Tuning a nanobody against a PemK/MazF family toxin

The starting design is a 119-residue nanobody that sits against a bacterial PemK/MazF family toxin, from a type II toxin-antitoxin system, using its framework, CDR2 and CDR3.

Target: MTGSSDQPFIRRDVVLVNFLFSEETGSKRRPVLVLSSPEYHQGRQESVVAAVTSNTRRVLPGDLLMDDWEHAGLPLPSVVTGIIRTIKQGMIERKLGQVSDKDMANVEINLINTLGLKG

Starting nanobody: QLQLVESGGGLVQPGGSLRLSCEASGFTISTYGLGWYRQAPGKQRELVAFIKDDGSTWYADSVKGRFTISRDNAKNTVYLQMNSLRPEDTAIYYCAAFKDDMASVDPYWGKGTPVTVSS

Here is the predicted structure of the unmutated complex.
Amino acid sequence: MTGSSDQPFIRRDVVLVNFLFSEETGSKRRPVLVLSSPEYHQGRQESVVAAVTSNTRRVLPGDLLMDDWEHAGLPLPSVVTGIIRTIKQGMIERKLGQVSDKDMANVEINLINTLGLKG
Amino acid sequence: QLQLVESGGGLVQPGGSLRLSCEASGFTISTYGLGWYRQAPGKQRELVAFIKDDGSTWYADSVKGRFTISRDNAKNTVYLQMNSLRPEDTAIYYCAAFKDDMASVDPYWGKGTPVTVSS
């Protein structure tokens, strides 16, 4: 960590997460988008995230085909999926980048619709 | 030991063609996604073309219609056919192999093969 802040990963960060070990393979490392606020992270070990995939051929309702995947530190064209999950903060290995303002605004619109919230 | 070795680069006139090859050793490419990246001096490395294990492809807009990526799993090799070359295609071209569609932000990288397009 550099600078005056040792903040954990925050909303809009694209991070690499090490998922569960399966008997057929070792751990799976997958990119996710951090959705939860810094306030949510205080006093708990969880973070709410959206899965990210390079499968750009089938964009389902709630998915966002990223306009600027390179800015987010992803090596391939990518989709922020509508697949929302809770992870332990300790599963995050490193930050890849951040989604752009435009992409994050569209993710937020999709989340409102996916969760049936009044916008 | 695991390696990707590019070949086929060189000096070519505008409008010319080159075929790049990338041979893997120490692993088989059959279940990998394969990409060609390029980096011009002073610029960031950019994805040029990608081919999935199922044969589906992706191309950067700057090369669509001119470049063709292909794979030969039996020869453990991925190719980039580059036609109608332009001076702006001048770069070091790198092969990369990705084990799965999203979690591998650390692909295997080749050492690169230089391509110069000039009169």
């Amino acid at each position: 960590m550099t600078g005056s802040s040792d903040q954990p990963f925050i909303r809009r960060d694209v991070v690499l997460v090490n998922f569960l070990f399966s008997e057929e393979t070792g751990s799976k490392r997958r990119p996710v988008l951090v959705l939860s606020s810094p306030e949510y992270h205080q006093g708990r070990q969880e973070s709410v995230v959206a899965a990210v995939t390079s499968n750009t051929r089938r964009v389902l309702p709630g998915d966002l085909l990223m306009d600027d995947w390179e800015h987010a530190g992803l090596p391939l064209p990518s989709v922020v999926t509508g697949i929302i999950r809770t992870i332990k903060q300790g599963m995050i290995e490193r930050k890849l980048g951040q989604v752009s303002d435009k992409d994050m605004a569209n993710v937020e619109i999709n989340l409102i619709n996916t969760l049936g919230l009044k916008g | 030991q695991l390696q990707l070795v590019e070949s086929g680069g060189g000096l070519v006139q505008p409008g010319g063609s080159l075929r790049l090859s990338c041979e893997a050793s120490g692993f088989t490419i059959s279940t990998y996604g394969l990409g060609w990246y390029r980096q011009a001096p002073g610029k960031q490395r950019e994805l040029v073309a990608f081919i999935k294990d199922d044969g589906s492809t992706w191309y950067a807009d700057s090369v669509k219609g001119r470049f063709t990526i292909s794979r030969d799993n039996a020869k453990n090799t991925v190719y980039l056919q580059m036609n109608s070359l332009r001076p702006e295609d001048t770069a070091i071209y790198y092969c990369a192999a990705f084990k799965d569609d999203m979690a591998s932000v650390d692909p295997y990288w080749g050492k690169g093969t230089p391509v110069t397009v000039s009169s």

Numbering is sequential along each chain, with no antibody scheme. Binder L47 and W58 rest on target W69 and P77, F50 on target L76, and F98 on target P75 and L76, while Y37 hydrogen-bonds to the backbone of target P75. Further along CDR3, D101 hydrogen-bonds to target T53, V105 meets target L16 and P75, and D106 forms a salt bridge with target R29.

All structures and effects on binding here are computed, not measured. Each mutant is made from the template, meaning the best design so far, and compared with it.

1. The replacements are K to S at position 52, a CDR2 site with no steady partner, and F to K at 98, which covers target P75 and L76. This mutant is likely to bind far less avidly than the template. It has no reliable pose, but putting a charge on a nonpolar patch is a plausible cost.

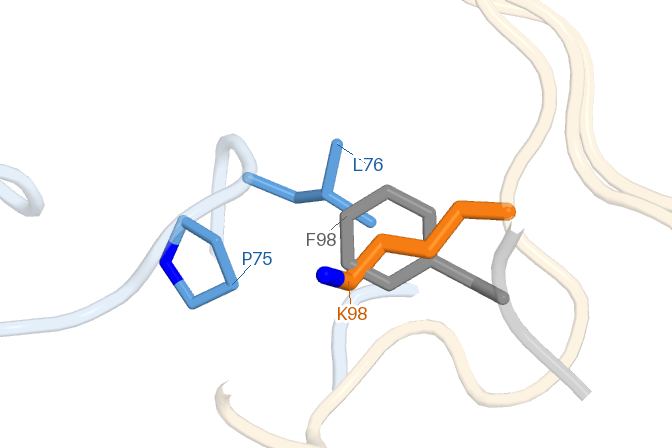
F to K at position 98, with the old side chain gray, the new one orange, and target P75 and L76 blue. Only one of the repeated predictions is pictured each time, with dashes for its possible hydrogen bonds; a bond that most other predictions lack is treated as absent in the text.

2. CDR3 is altered by A to F at position 103, which grazes target R29, and V to I at 105, which touches target L16 and P75. The predicted grip loosens. The binder cannot be placed with confidence, so crowding by the larger side chains is only a guess.

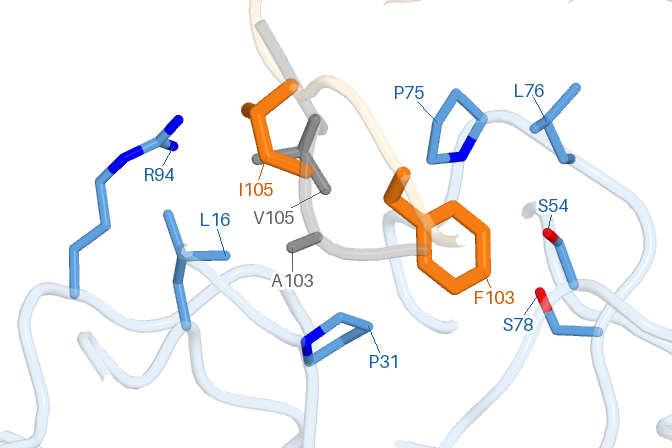
A to F at position 103 and V to I at 105, with target residues including L16, P31 and P75.

3. As for K to H at position 52, still without a partner, and A to D at 103, at the edge of target R29: the mutant is predicted to bind far more tightly and becomes the template. H52 lies against target R57, and D103 brushes target R29 and R30. Shedding a positive charge and adding a negative one probably suits this arginine-rich surface, though neither replacement can be credited alone.

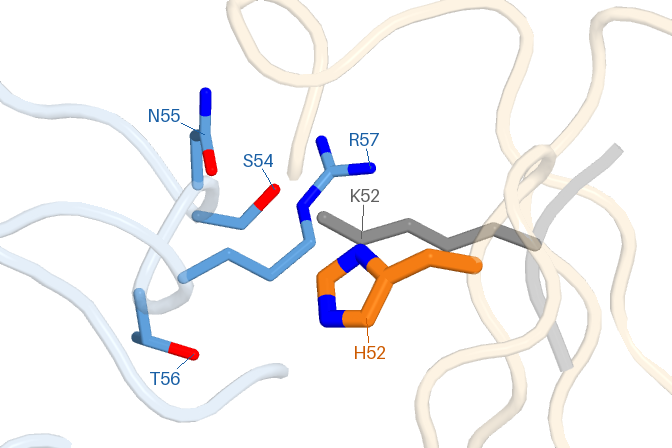
K to H at position 52, with target S54, N55, T56 and R57.

4. CDR3 takes D to E at position 100 (salt-bridged to target R30), M to E at 102 (against target R30 and T53) and D to E at 106 (salt-bridged to target R29). The expected effect on affinity is beneficial, and all three carry forward. E100 now pairs with target R57, and E106 with both target R29 and R94. E102 lies along target K28 and makes a backbone hydrogen bond with target R30. Nearby, D103 gains a hydrogen bond to target T53, while V105 leaves target L16. The longer acids may reach the basic residues more easily.

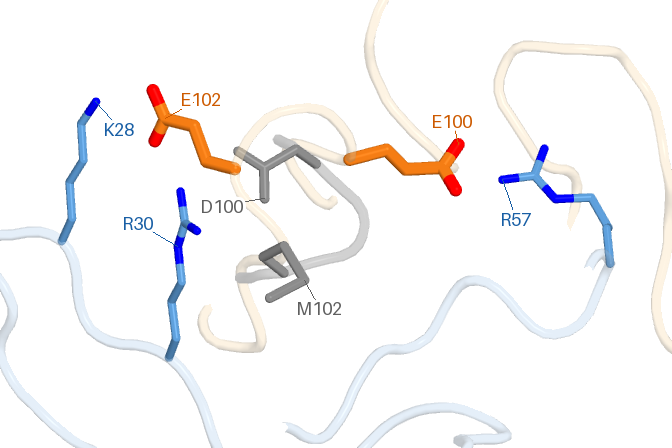
M to E at position 102 and D to E at 100, with target K28, R30 and R57 and the old binder overlaid on the new pose.

5. Next come F to W at positions 50 and 98, which between them cover target P75 and L76, and E to Q at 100, paired with target R57. This mutant is likely to bind far less avidly. The tryptophans keep the same partners and V105 regains target L16, but Q100 only skims target R57 and E102 loses its backbone bond. Lost charge, added bulk or both could be responsible.

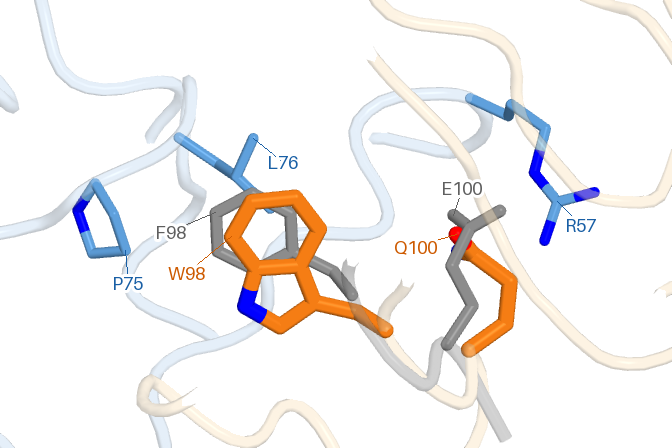
F to W at position 98 and E to Q at 100, with target R57, P75 and L76.

6. The binder is altered by F to D at position 98 (on target P75 and L76), E to D at 102 (on target K28 and R30) and D to V at 103 (bonded to target T53). Its modelled grip is greatly loosened, and no dependable pose emerges. Aspartate is presumably a poor match for the nonpolar patch, and a valine side chain cannot hydrogen-bond.

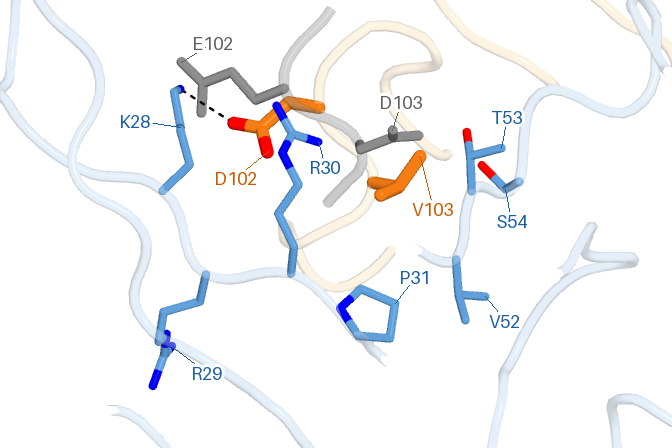
D to V at position 103 and E to D at 102, with target residues including K28, R30 and T53.

7. Regarding H to Q at position 52 and S to D at 56, both CDR2 sites resting on target R57: the prediction is looser binding. Q52 keeps that contact and adds a hydrogen bond, but D56 hardly reaches the arginine. V105 regains target L16, and E102 loses its backbone bond. Extra negative charge apparently does not guarantee a gain.

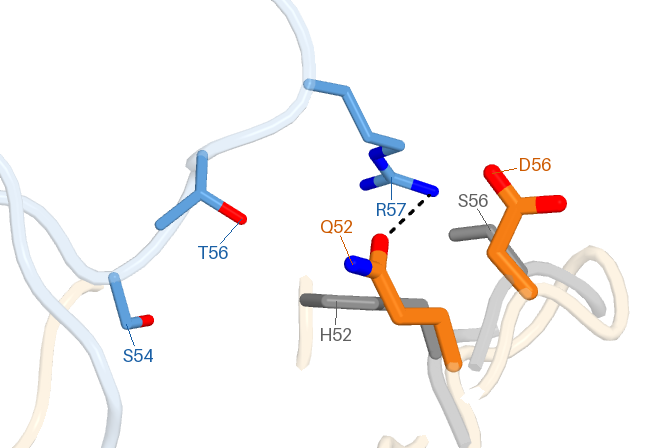
H to Q at position 52 and S to D at 56, with target S54, T56 and R57.

8. This mutant has S to N at position 56 (against target R57), K to D at 99 (no steady partner) and E to D at 102 (on target K28 and R30). No real effect on affinity is expected, so the template stays. N56 keeps its contact and D99 remains free. D102 adds salt bridges to target K28 and R30, while E106 loses its bridge to target R94, so gains and losses may cancel.

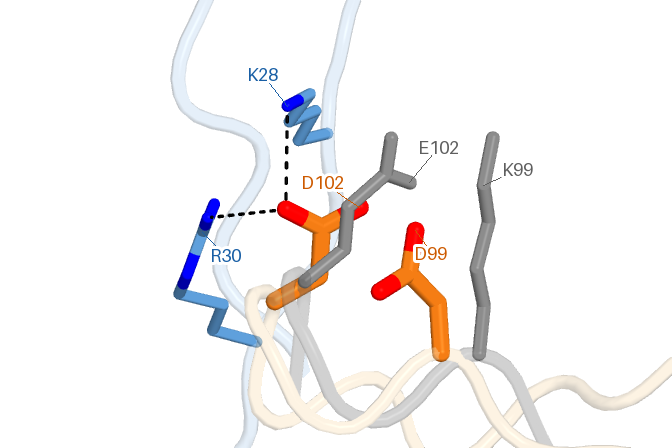
E to D at position 102 and K to D at 99, with target K28 and R30.

9. F to I at position 50, on target L76, comes with E to W at 102, on target K28 and R30. The mutant is likely to bind much less avidly. I50 touches target L76 and P77, but W102 merely grazes target S54. F98 also loses target P75 and D103 loses target T53, suggesting that CDR3 has been unseated.

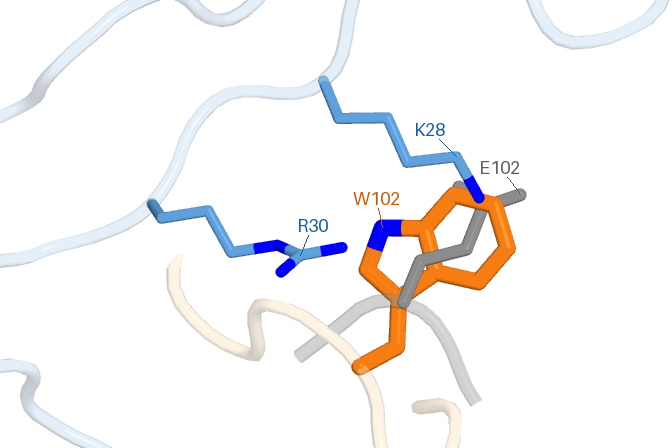
E to W at position 102, with target K28 and R30.

10. CDR3 is altered by D to K at position 103, bonded to target T53, and V to I at 105, against target P31 and P75. The computed grip weakens. I105 adds contacts with target L16 and L96, while K103 scarcely meets target T53. Losing the hydrogen bond and reversing the charge near a basic surface probably outweigh the extra packing.

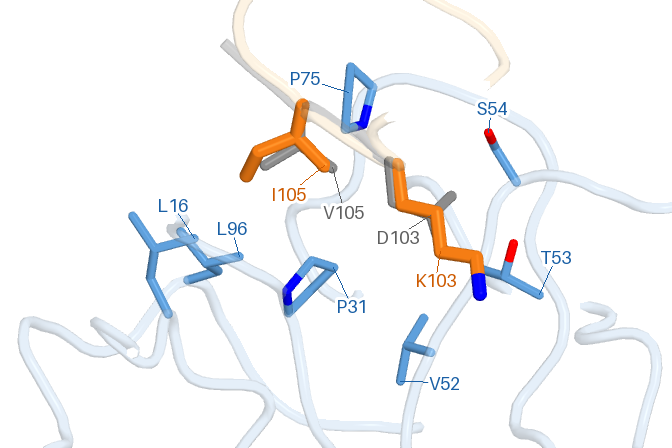
V to I at position 105 and D to K at 103, with target residues including L16, P31, T53 and L96.

11. Take D to N at position 54 (salt-bridged to target R57), W to S at 58 (on target W69 and P77) and E to R at 106 (bridging target R29 and R94): binding is predicted to be far looser. There is no trustworthy pose to inspect. Likely costs include removing a large aromatic surface and pointing an arginine at other arginines.

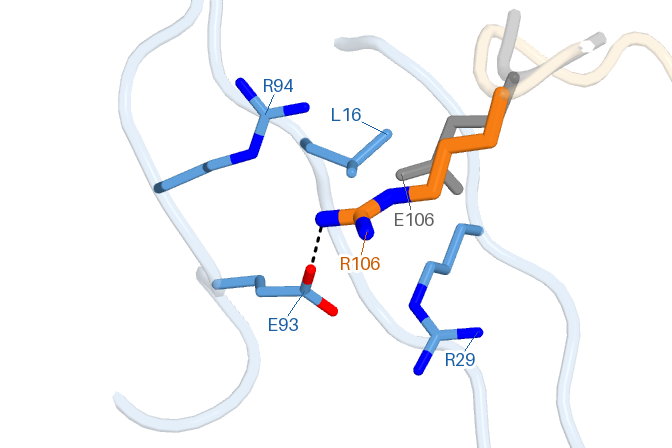
E to R at position 106, with target L16, R29, E93 and R94.

12. D to I at position 54 and S to V at 56, both on target R57, join D to E at 103, bonded to target T53. The expected effect on affinity is detrimental. E103 keeps that bond and adds one to the backbone of target S54. I54 and V56 still touch target R57, but it loses its contact with H52 and its salt bridges from positions 54 and 100. Nonpolar neighbors seem a poor exchange for those partners.

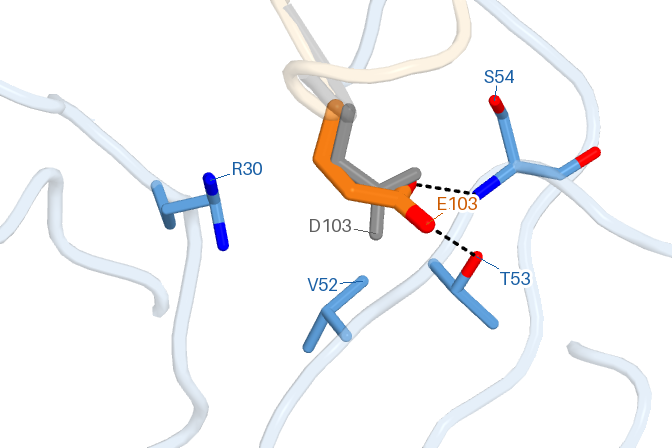
D to E at position 103, with target R30, V52, T53 and S54.

13. The replacements are H to E at position 52 (on target R57), D to L at 103 (bonded to target T53) and E to S at 106 (paired with target R29 and R94). This mutant is likely to bind far less avidly. Its placement is uncertain, but removing two engaged CDR3 acids is a reasonable explanation.

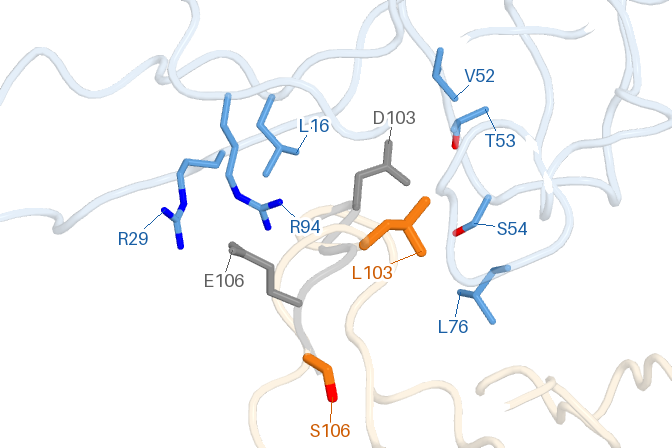
D to L at position 103 and E to S at 106, overlaid on the earlier design's pose, with target residues including R29, T53 and R94.

14. The binder is altered by H to Y at position 52, on target R57, and D to V at 103, bonded to target T53. Its predicted grip loosens sharply. Y52 adds hydrogen bonds to target T56 and the S54 backbone, and V103 nestles among target P31, T53, S54, L74 and P75. However, V105 loses target P31 and P75, and E102 loses its backbone bond. The new valine may displace its neighbors as well as remove a useful charge.

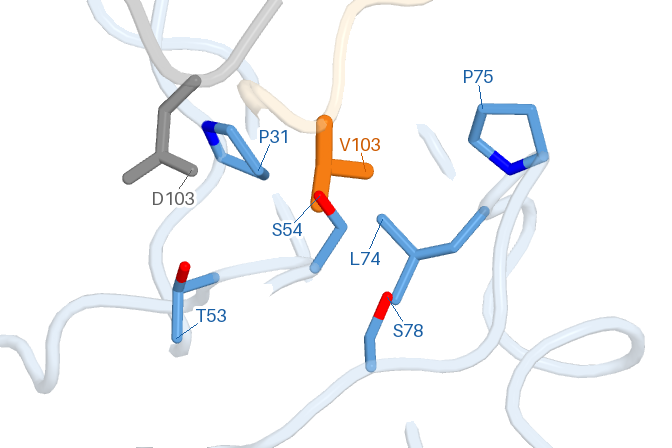
D to V at position 103, with target residues including P31, T53 and P75 and the old binder overlaid on the new pose.

15. As for D to S at position 53, salt-bridged to target R57, and S to G at 56, against the same arginine: the mutant is predicted to bind much like the template, which is kept. Neither new residue holds a steady contact. Perhaps H52, D54 and E100 already give that arginine enough partners.

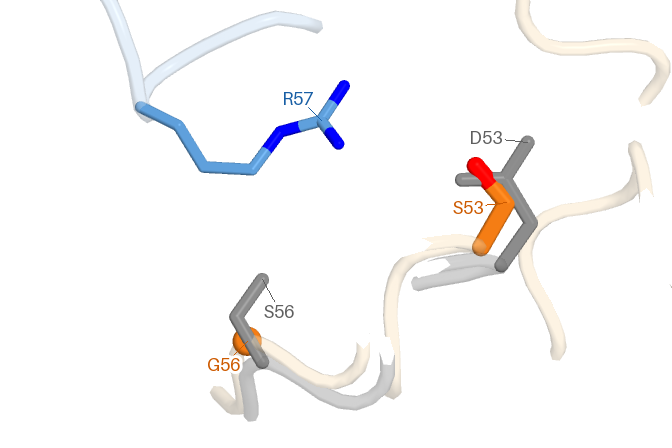
D to S at position 53 and S to G at 56, with target R57.

16. This mutant combines F to Y at position 50 (on target L76), F to V at 98 (on target P75 and L76) and D to T at 103 (bonded to target T53). The expected effect on affinity is strongly detrimental. Y50 and V98 touch only target L76, with binder P107 picking up target P75. T103 hydrogen-bonds to target R30, while E102 loses its backbone bond there. The missing ring and missing acid could both contribute.

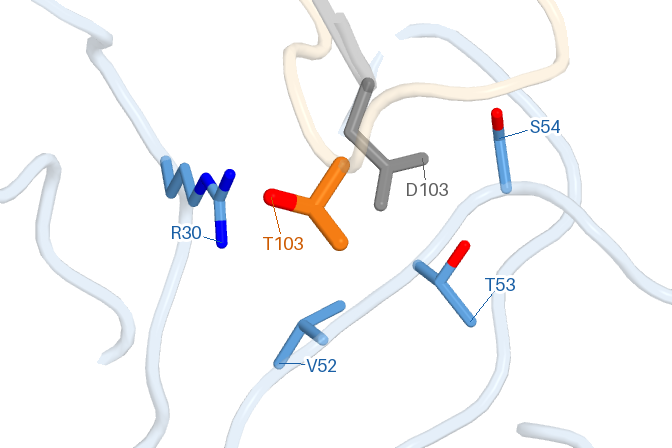
D to T at position 103, with target R30, V52, T53 and S54.

The best design is mutant 4, predicted to bind far better than the start. It carries H52, E100, E102, D103 and E106.

Final nanobody: QLQLVESGGGLVQPGGSLRLSCEASGFTISTYGLGWYRQAPGKQRELVAFIHDDGSTWYADSVKGRFTISRDNAKNTVYLQMNSLRPEDTAIYYCAAFKEDEDSVEPYWGKGTPVTVSS

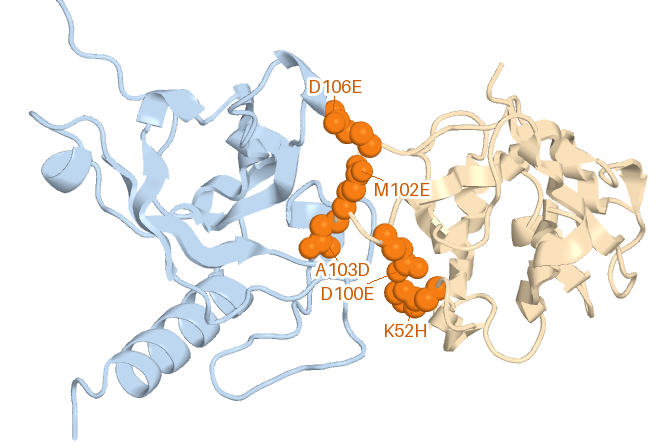
The whole final complex, with the target pale blue, the binder pale orange and side chains that differ from the start as orange spheres.

The predictions favor a nonpolar core with acidic loops around it. Binder L47, F50, W58 and F98 cover target W69, P75, L76 and P77, supported by the Y37 hydrogen bond and by V105 on target P31 and P75. Every mutant that changes one of the aromatics at 50, 58 or 98 fares far worse, though always alongside other replacements.

Around that core, they favor histidine at 52 and acids at 54 and 100 facing target R57, either acid at 102 by target K28 and R30, aspartate at 103 on target T53, and glutamate at 106 between target R29 and R94. Binder positions 53, 56 and 99 look more tolerant. They disfavor positive or nonpolar substitutes for the engaged acids, and new contacts that come at the expense of CDR3's existing fit.